# Side-chain requirements of a minibinder against a lamin tail domain-containing protein

A site built mostly from loops poses an awkward chemical problem: charged side chains, backbone groups and small hydrophobic patches lie close together, and a binder must compensate for the water it strips from each polar group. The target here, a lamin tail domain-containing protein from Zoogloeaceae, presented such a site to a 94-residue minibinder.

Target sequence (possibly one domain of the protein): MATATRTLSAALQPVIEYDNPGYSSTILNIDVQNKGAAAVAGWKVLARRTKSAPLRDITPASITAADGNLVVTPSPRAAANLAAAANTQLALNVTLWDRVEIHFQGVGAELVAHWESL

Starting binder: HKRQKLINAVLKGVHAFIQFKDGDESLKAEVKEIFHEWYDLQKDFIKDNPSKELKKSLKTVKKIVKKMDKNFKVKDISKKEVINLGKKVIKLVQ

Predicted complex (target, then binder):
């Protein structure tokens, strides 16, 4: 299990950073709490398939559930607009990805995130 | 871990190839790298788990890798062919 606490700014910054060990089919379970006074203003999910590849934006709008390999529970939009004092849970299928980063922005938001692969 | 590493490389290769064929030309180097990894892992898996069907499919993977090495000349290789190849290899490895 890993954890991070981040005070968000107007710029996107990484909050969740996961390196996939690469020998199991993996669901990454994520719990995010916004302890700040303002909502999250936006997010991106970045990932690479190999250590030598660049990180690419795979946020559902760019690489979608139509590929069958990114499961987000609840909706990705709930994380992208996470209200002040709210929590959300995400589940991502990270089997195809060597590394996944989730970036957030939002002046006045403060995120506490925990994540674990099973 | 050899079985799972091969399965993951096959899934990555199929996924990346589909996106390339759907128009993302920026993926050429990544697709080529993954197919080389797929070939190497399948060849290594066969050493411990001999199979006529895996050896035959490995020849198909090798032909694809050679076309990728030759200026990525994969125009005549369809998404369906790569999907079917990947499904076959995964079934044989499981």
């Amino acid at each position: 299990m890993a954890t991070a606490t981040r005070t968000l700014s107007a710029a996107l910054q990484p909050v969740i950073e996961y390196d996939n060990p690469g020998y199991s089919s993996t669901i990454l379970n994520i719990d995010v709490q916004n302890k700040g006074a303002a909502a999250v203003a936006g997010w991106k999910v970045l990932a690479r398939r190999t250590k030598s590849a660049p990180l690419r934006d795979i946020t559902p709008a760019s690489i979608t559930a139509a590929d069958g390999n990114l499961v987000v529970t609840p909706s990705p939009r709930a994380a992208a607009n996470l209200a002040a004092a709210a929590n959300t849970q995400l589940a991502l299928n990270v089997t195809l990805w060597d590394r996944v980063e989730i970036h957030f922005q939002g002046v006045g938001a403060e995120l506490v995130a925990h994540w674990e692969s099973l | 871990h050899k079985r799972q590493k091969l399965i993951n490389a096959v899934l990555k290769g199929v996924h990346a190839f589909i996106q390339f064929k759907d128009g993302d030309e920026s993926l050429k180097a990544e697709v080529k790298e993954i197919f080389h990894e797929w070939y190497d892992l399948q060849k290594d898996f066969i050493k411990d788990n001999p199979s006529k069907e895996l050896k035959k499919s490995l020849k198909t993977v090798k032909k694809i890798v050679k076309k990728m090495d030759k200026n990525f000349k994969v125009k005549d290789i369809s998404k369906k062919e790569v999907i079917n190849l990947g499904k076959k290899v995964i079934k044989l490895v499981q």

All structures, and every gain, loss or lack of change described below, were computed rather than measured. Each step introduced two mutations into the reference, the best design up to that point. Initially, binder helix 1 lay against target G22, Y23, R49 and L96, while helix 2 met the target loop running from R49 to R56.

## The helical face opposite target R49 and Y23

Step 1 introduced A16G+Q19E into helix 1, where A16 had rested against target R49 and Q19 had hydrogen-bonded to it. The pair was predicted to destabilize the complex. No reliable binding mode emerged. Glycine may have weakened the helix, offsetting any attraction between glutamate and arginine.

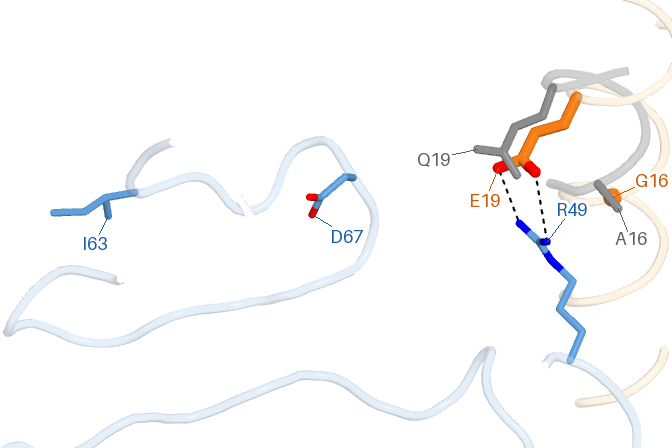
A16G+Q19E near target R49, I63 and D67, with old side chains in gray, new ones in orange and target residues in blue. Dashes in these pictures mark polar contacts in a single prediction; only those that persist from model to model count as bonds in the text.

In step 2, H1F+S26E replaced the terminal histidine lying against target Y23 and a helix 2 serine that grazed target R56. The change was predicted to be harmless but brought no gain, so it was not retained. Binder F1 still met target Y23, and E26 leaned on target P54. One ring apparently substituted for another.

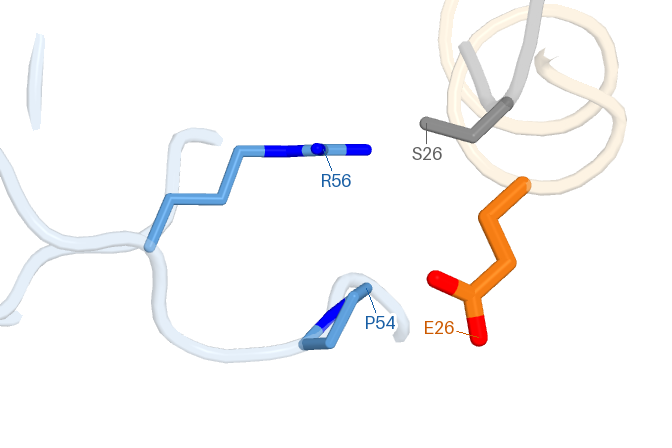
S26E beside target P54 and R56, with the old binder superimposed on the new pose.

Step 3 tested K12M+E30Y. Binder K12 had hydrogen-bonded to the backbone of target R49 and touched L96, while binder E30 had formed salt bridges with target R49 and R56. The mutations were predicted to be harmful, and the binder could not be placed with confidence. Losing both the lysine's donor group and the glutamate's charge was a plausible cause.

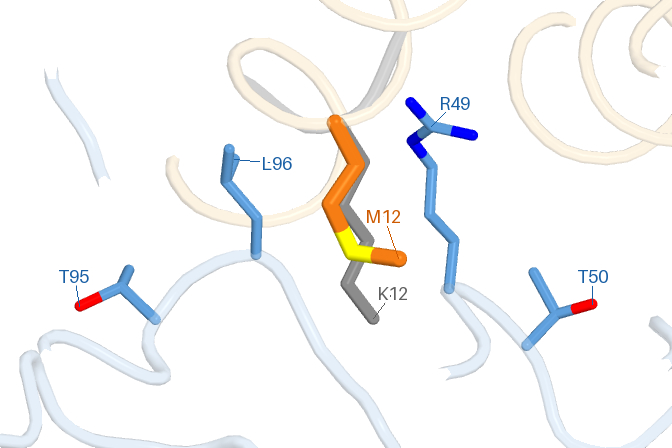
K12M overlaid on the earlier pose, with target R49, T50, T95 and L96.

L11M+E33H, in step 4, altered a helix 1 leucine at the fringe of target T95 and L96 and a helix 2 glutamate hydrogen-bonded to target T50 and S52. It was predicted to be damaging. The geometry was unresolved, but histidine may have been unable to reproduce the carboxylate's hydrogen bonds.

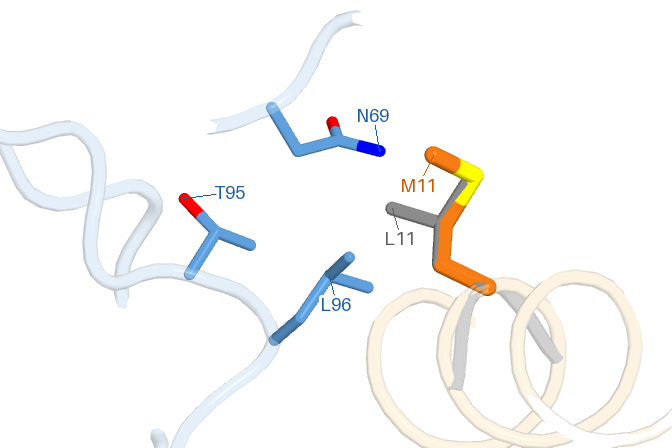
L11M overlaid on the earlier pose, near target N69, T95 and L96.

Step 5, Q19D+E30Q, changed two polar partners of target R49 and was predicted to destabilize the complex. No dependable pose was found. The binder's net charge was unchanged, suggesting that the position and reach of the acidic group mattered.

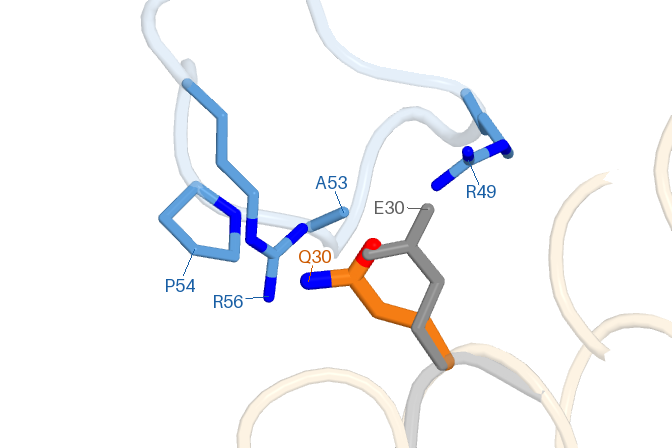
E30Q placed on the earlier pose among target R49, A53, P54 and R56.

Step 6 combined Q4E+L11Y in helix 1, where Q4 had lain against target Y23 and L11 had only skimmed target T95 and L96. This was predicted to be harmful, with the new contacts left uncertain. A charge beside the target's aromatic ring, or extra bulk at binder position 11, could have been responsible.

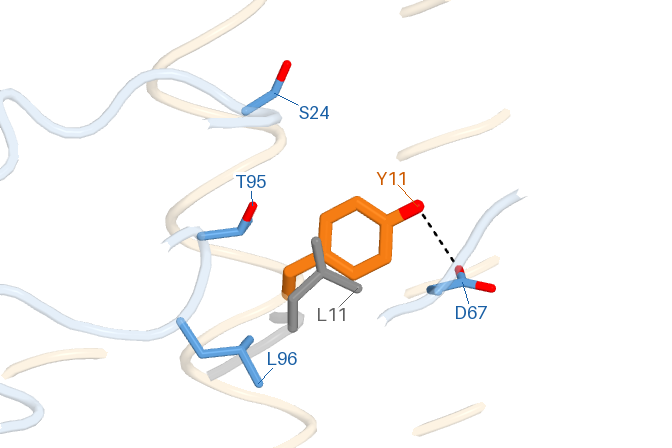
L11Y with target S24, D67, T95 and L96.

The same two binder positions received Q4V+L11Q in step 7. Destabilization was again predicted, without a trustworthy model of the complex. Valine's low helix propensity and the loss of a hydrophobic leucine were both possible explanations.

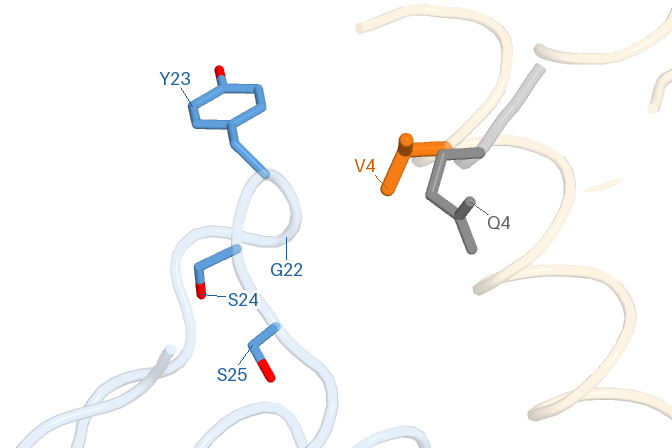
Q4V beside target G22, Y23, S24 and S25.

In step 8, K12W+Q19E replaced the binder residues hydrogen-bonded to the backbone and side chain of target R49, respectively. The combination was predicted to be damaging and gave no clear docking arrangement. Tryptophan may have fitted poorly where a flexible lysine had reached, although Q19E, shared with step 1, was also suspect.

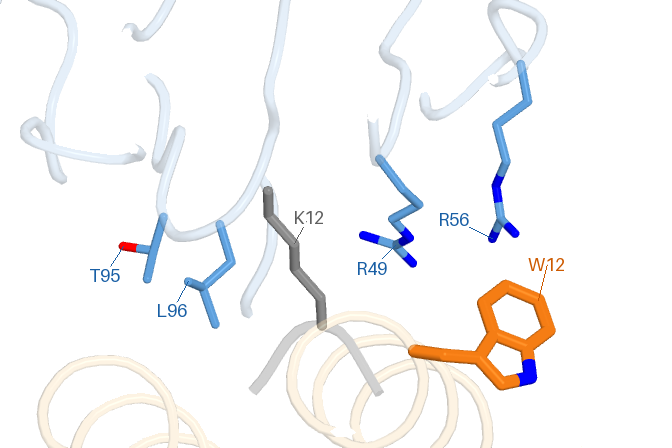
K12W with target R49, R56, T95 and L96.

Step 9 paired Q4E+L27M, at the helix 1 contact with target Y23 and a helix 2 contact with target R56. It was predicted to be harmful, and the binder's placement was doubtful. The recurrence of Q4E from step 6 hinted that an acid suited that position poorly, but it was never tested alone.

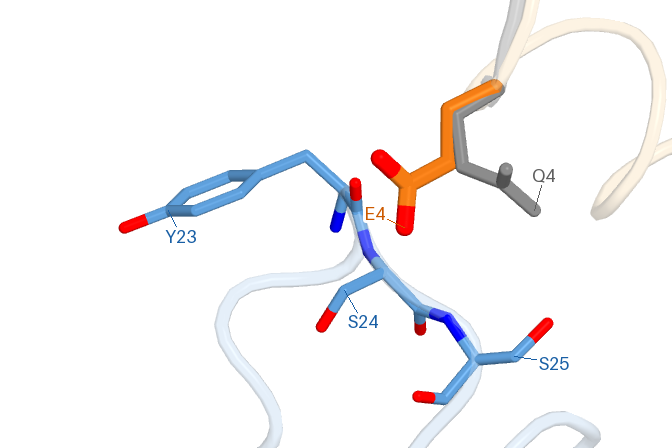
Q4E superimposed on the earlier pose, next to target Y23, S24 and S25.

K12L+I34F followed in step 10. Binder K12 had bonded to the backbone of target R49, and binder I34 had nestled against target R49 and T50. The pair was predicted to destabilize the complex, and no credible pose remained. Leucine's side chain could not donate a hydrogen bond, and phenylalanine may have crowded the target loop.

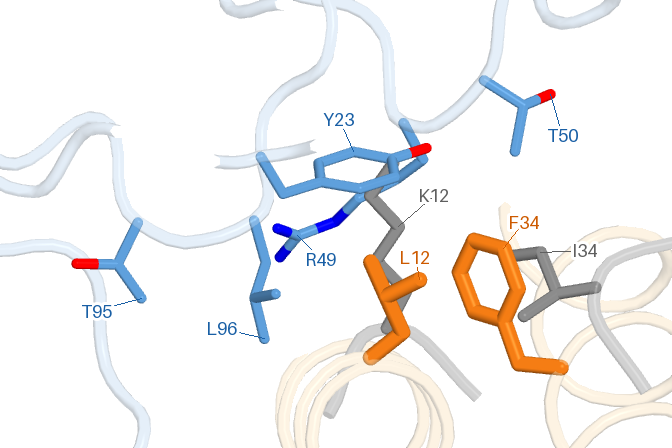
K12L+I34F with target Y23, R49, T50, T95 and L96.

Step 11, L11I+E30R, changed the leucine bordering target T95 and L96 and the glutamate bridging target R49 and R56. The result was predicted to be damaging. Contacts could not be assigned, but repulsion between the new arginine and those of the target was a likely contributor.

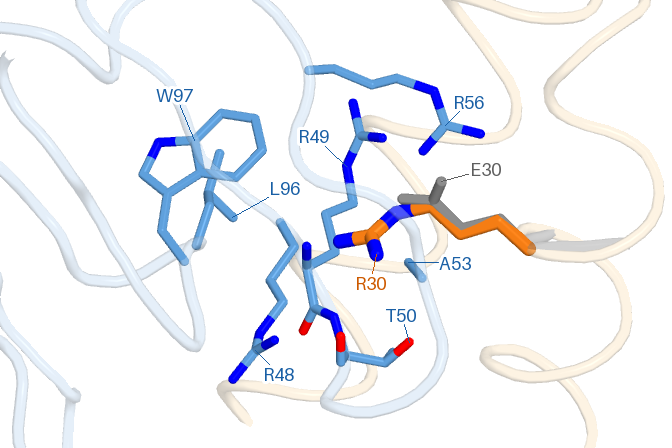
E30R overlaid on the earlier pose, with target residues including R48, R49 and R56.

In step 12, A16D+I34D put acids in place of two nonpolar binder residues that had touched target R49. The mutations were predicted to be harmful, leaving no well-defined binding mode. The cost of partly burying short carboxylates may have exceeded their attraction to the arginine. The starting design was still the reference.

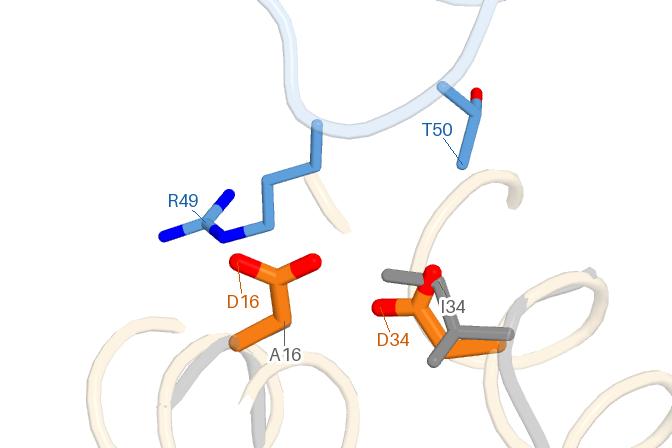
A16D+I34D placed on the earlier pose beside target R49 and T50.

## Helix 1 and the target segment around L96

Step 13 introduced N8R+H15Y. Binder N8 had hydrogen-bonded to the backbone of target G22. Binder H15 had hydrogen-bonded to target R49 and pressed against it, as well as against target D67, L96 and W97. The pair was predicted to stabilize the complex greatly, and the variant became the reference.

Binder R8 lay along target G22 and T95 and hydrogen-bonded to the backbone of target V94, T95 and W97, while binder Y15 rested on target L96. Binder K12 gained a salt bridge to target D98 and binder S26 a hydrogen bond to target R56, although binder A16 and E30 lost their packing against target R49. Arginine's long reach to backbone carbonyls offered a plausible explanation, but its contribution could not be separated from the tyrosine's.

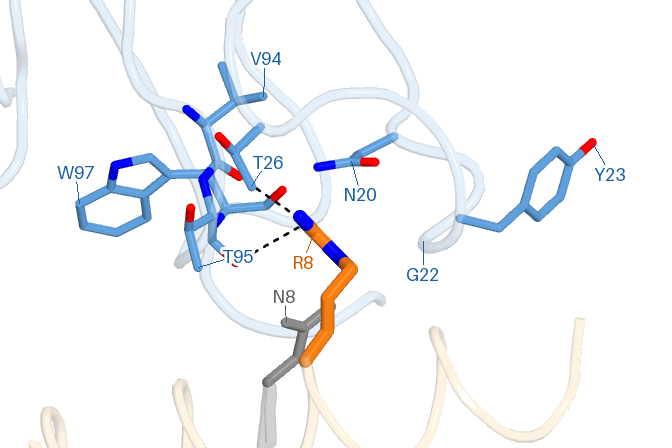
N8R among target residues including G22, V94, T95 and W97.

## Around the target loop from R49 to R56

Step 14 added Q19L+E33R to this reference, in which binder Q19 hydrogen-bonded to target R49 and D67, and binder E33 to target T50 and S52. The change was predicted to be damaging and was discarded. The binder adopted a different pose, with L19 against target W97 and its R33 lacking a persistent partner. The lost hydrogen bonds had probably helped to set its orientation.

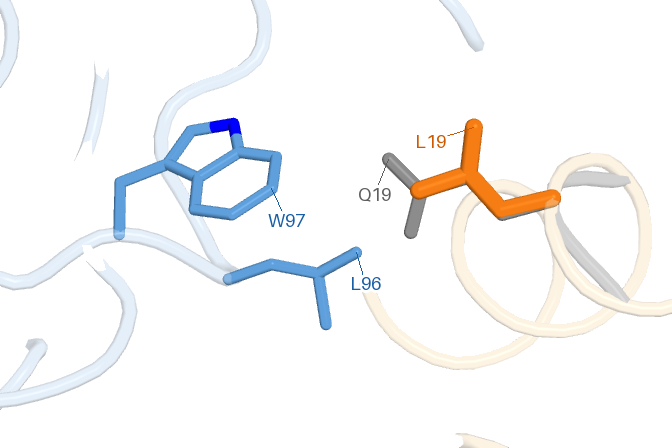
Q19L near target L96 and W97, with the old binder superimposed on the new pose.

In step 15, S26E+L27F altered neighboring residues of helix 2. S26 had hydrogen-bonded to target R56 through both backbone and side chain, and binder L27 now sat against target R49. The mutations were predicted to be advantageous and were carried into a new reference.

Binder E26 formed a salt bridge with target R56, and F27 kept the contact with target R49. Binder R8 exchanged its backbone bonds to target T95 and W97 for one to S24, and also touched target T26. Binder Y15 reached target T95, while the salt bridge from binder K12 to target D98 disappeared. Charge pairing and an aromatic face against arginine may both have helped. S26E had brought no gain in step 2, so any benefit from it probably depended on the surrounding sequence.

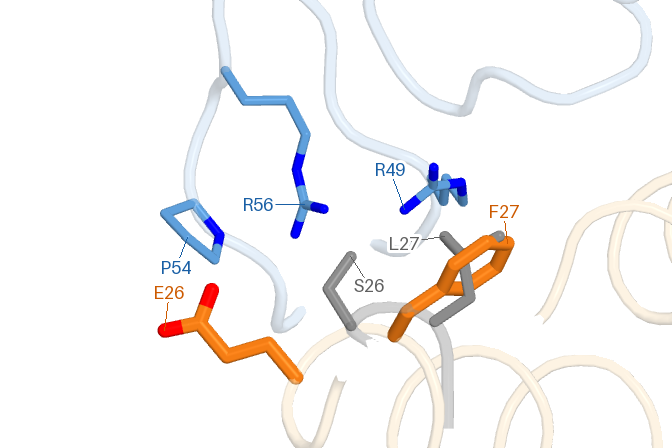
S26E+L27F with target R49, P54 and R56, the old binder being overlaid on the new pose.

## The binder's N terminus and target Y23

Step 16 tested H1S+I18L. Binder H1 had lain against target Y23, whereas I18, in helix 1, had made no lasting contact with the target. The pair was predicted to destabilize the complex severely, and the reference was kept.

Neither new residue engaged the target steadily, and the pose shifted. Binder R8 left target S24 and T26 for the backbone of T95 and W97 and a salt bridge with D98, and binder Y15 lost target T95. Removing the ring beside target Y23 may have loosened this end of the interface, although an indirect effect of I18L could not be excluded.

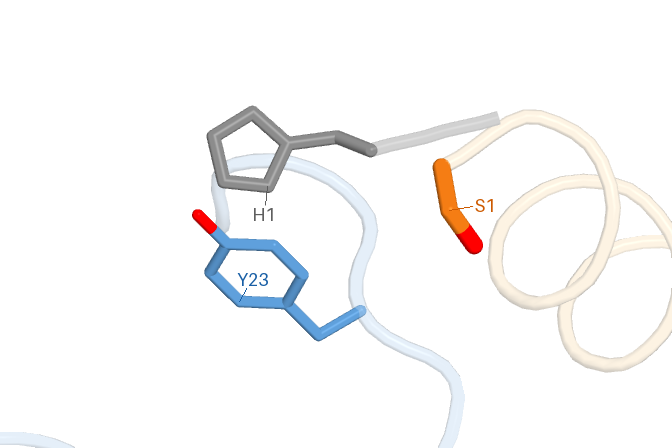
H1S beside target Y23.

H1F+Q4S, in step 17, changed two binder residues that had both rested on target Y23. It was predicted to be very harmful and was not adopted. Both new residues still touched that tyrosine, and binder S4 added a hydrogen bond to the backbone of target S24. Binder R8 switched partners as in step 16.

These contacts did not readily explain so large a loss. Because H1F had been tolerated in step 2, suspicion fell on Q4S, though the two backgrounds differed.

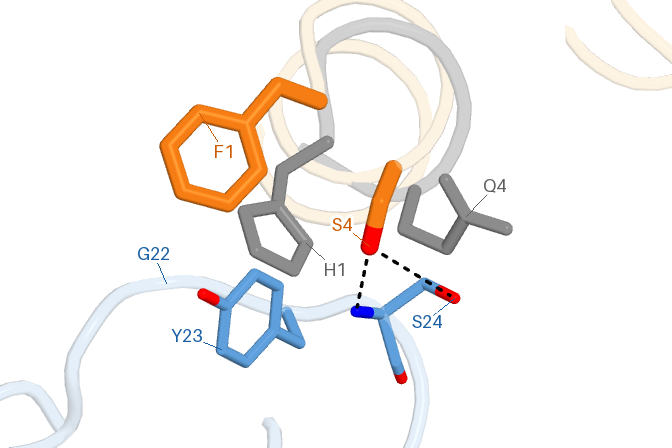
H1F+Q4S with target G22, Y23 and S24.

## The interface as a whole

The best design came from step 15 and carried N8R+H15Y+S26E+L27F. It was predicted to form a much more stable complex than the starting binder, with a confidently modelled interface.

Final binder: HKRQKLIRAVLKGVYAFIQFKDGDEEFKAEVKEIFHEWYDLQKDFIKDNPSKELKKSLKTVKKIVKKMDKNFKVKDISKKEVINLGKKVIKLVQ

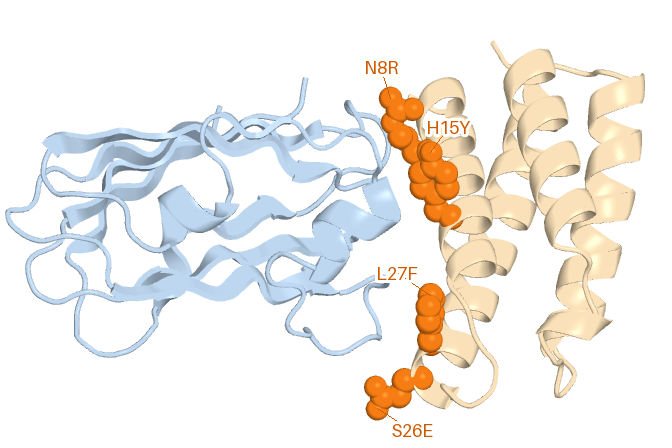
The final complex, with the target in pale blue, the binder in pale orange and side chains that differ from the start as orange spheres.

On helix 1, the predictions favored a long hydrogen-bond donor at position 8 to reach the target backbone, together with an aromatic residue at 15 against target T95 and L96. They also favored keeping binder K12 for the backbone of target R49, glutamine at 19, and a ring at 1 with glutamine at 4 beside target Y23. On helix 2, they favored glutamates at 26 and 30 for the target arginines, phenylalanine at 27 against target R49, glutamate at 33 for target T50 and S52, and isoleucine at 34 against target T50.

Because mutations always came in pairs, these assignments remained inferences. The predictions argued against replacing binder L11, K12, E30 or E33, and against shortening the side chains around target Y23. They also disfavored variants with acids at binder positions 4, 16, 19 or 34: despite the site's arginines, negative charge appeared useful only where it could reach a partner without displacing another contact of value.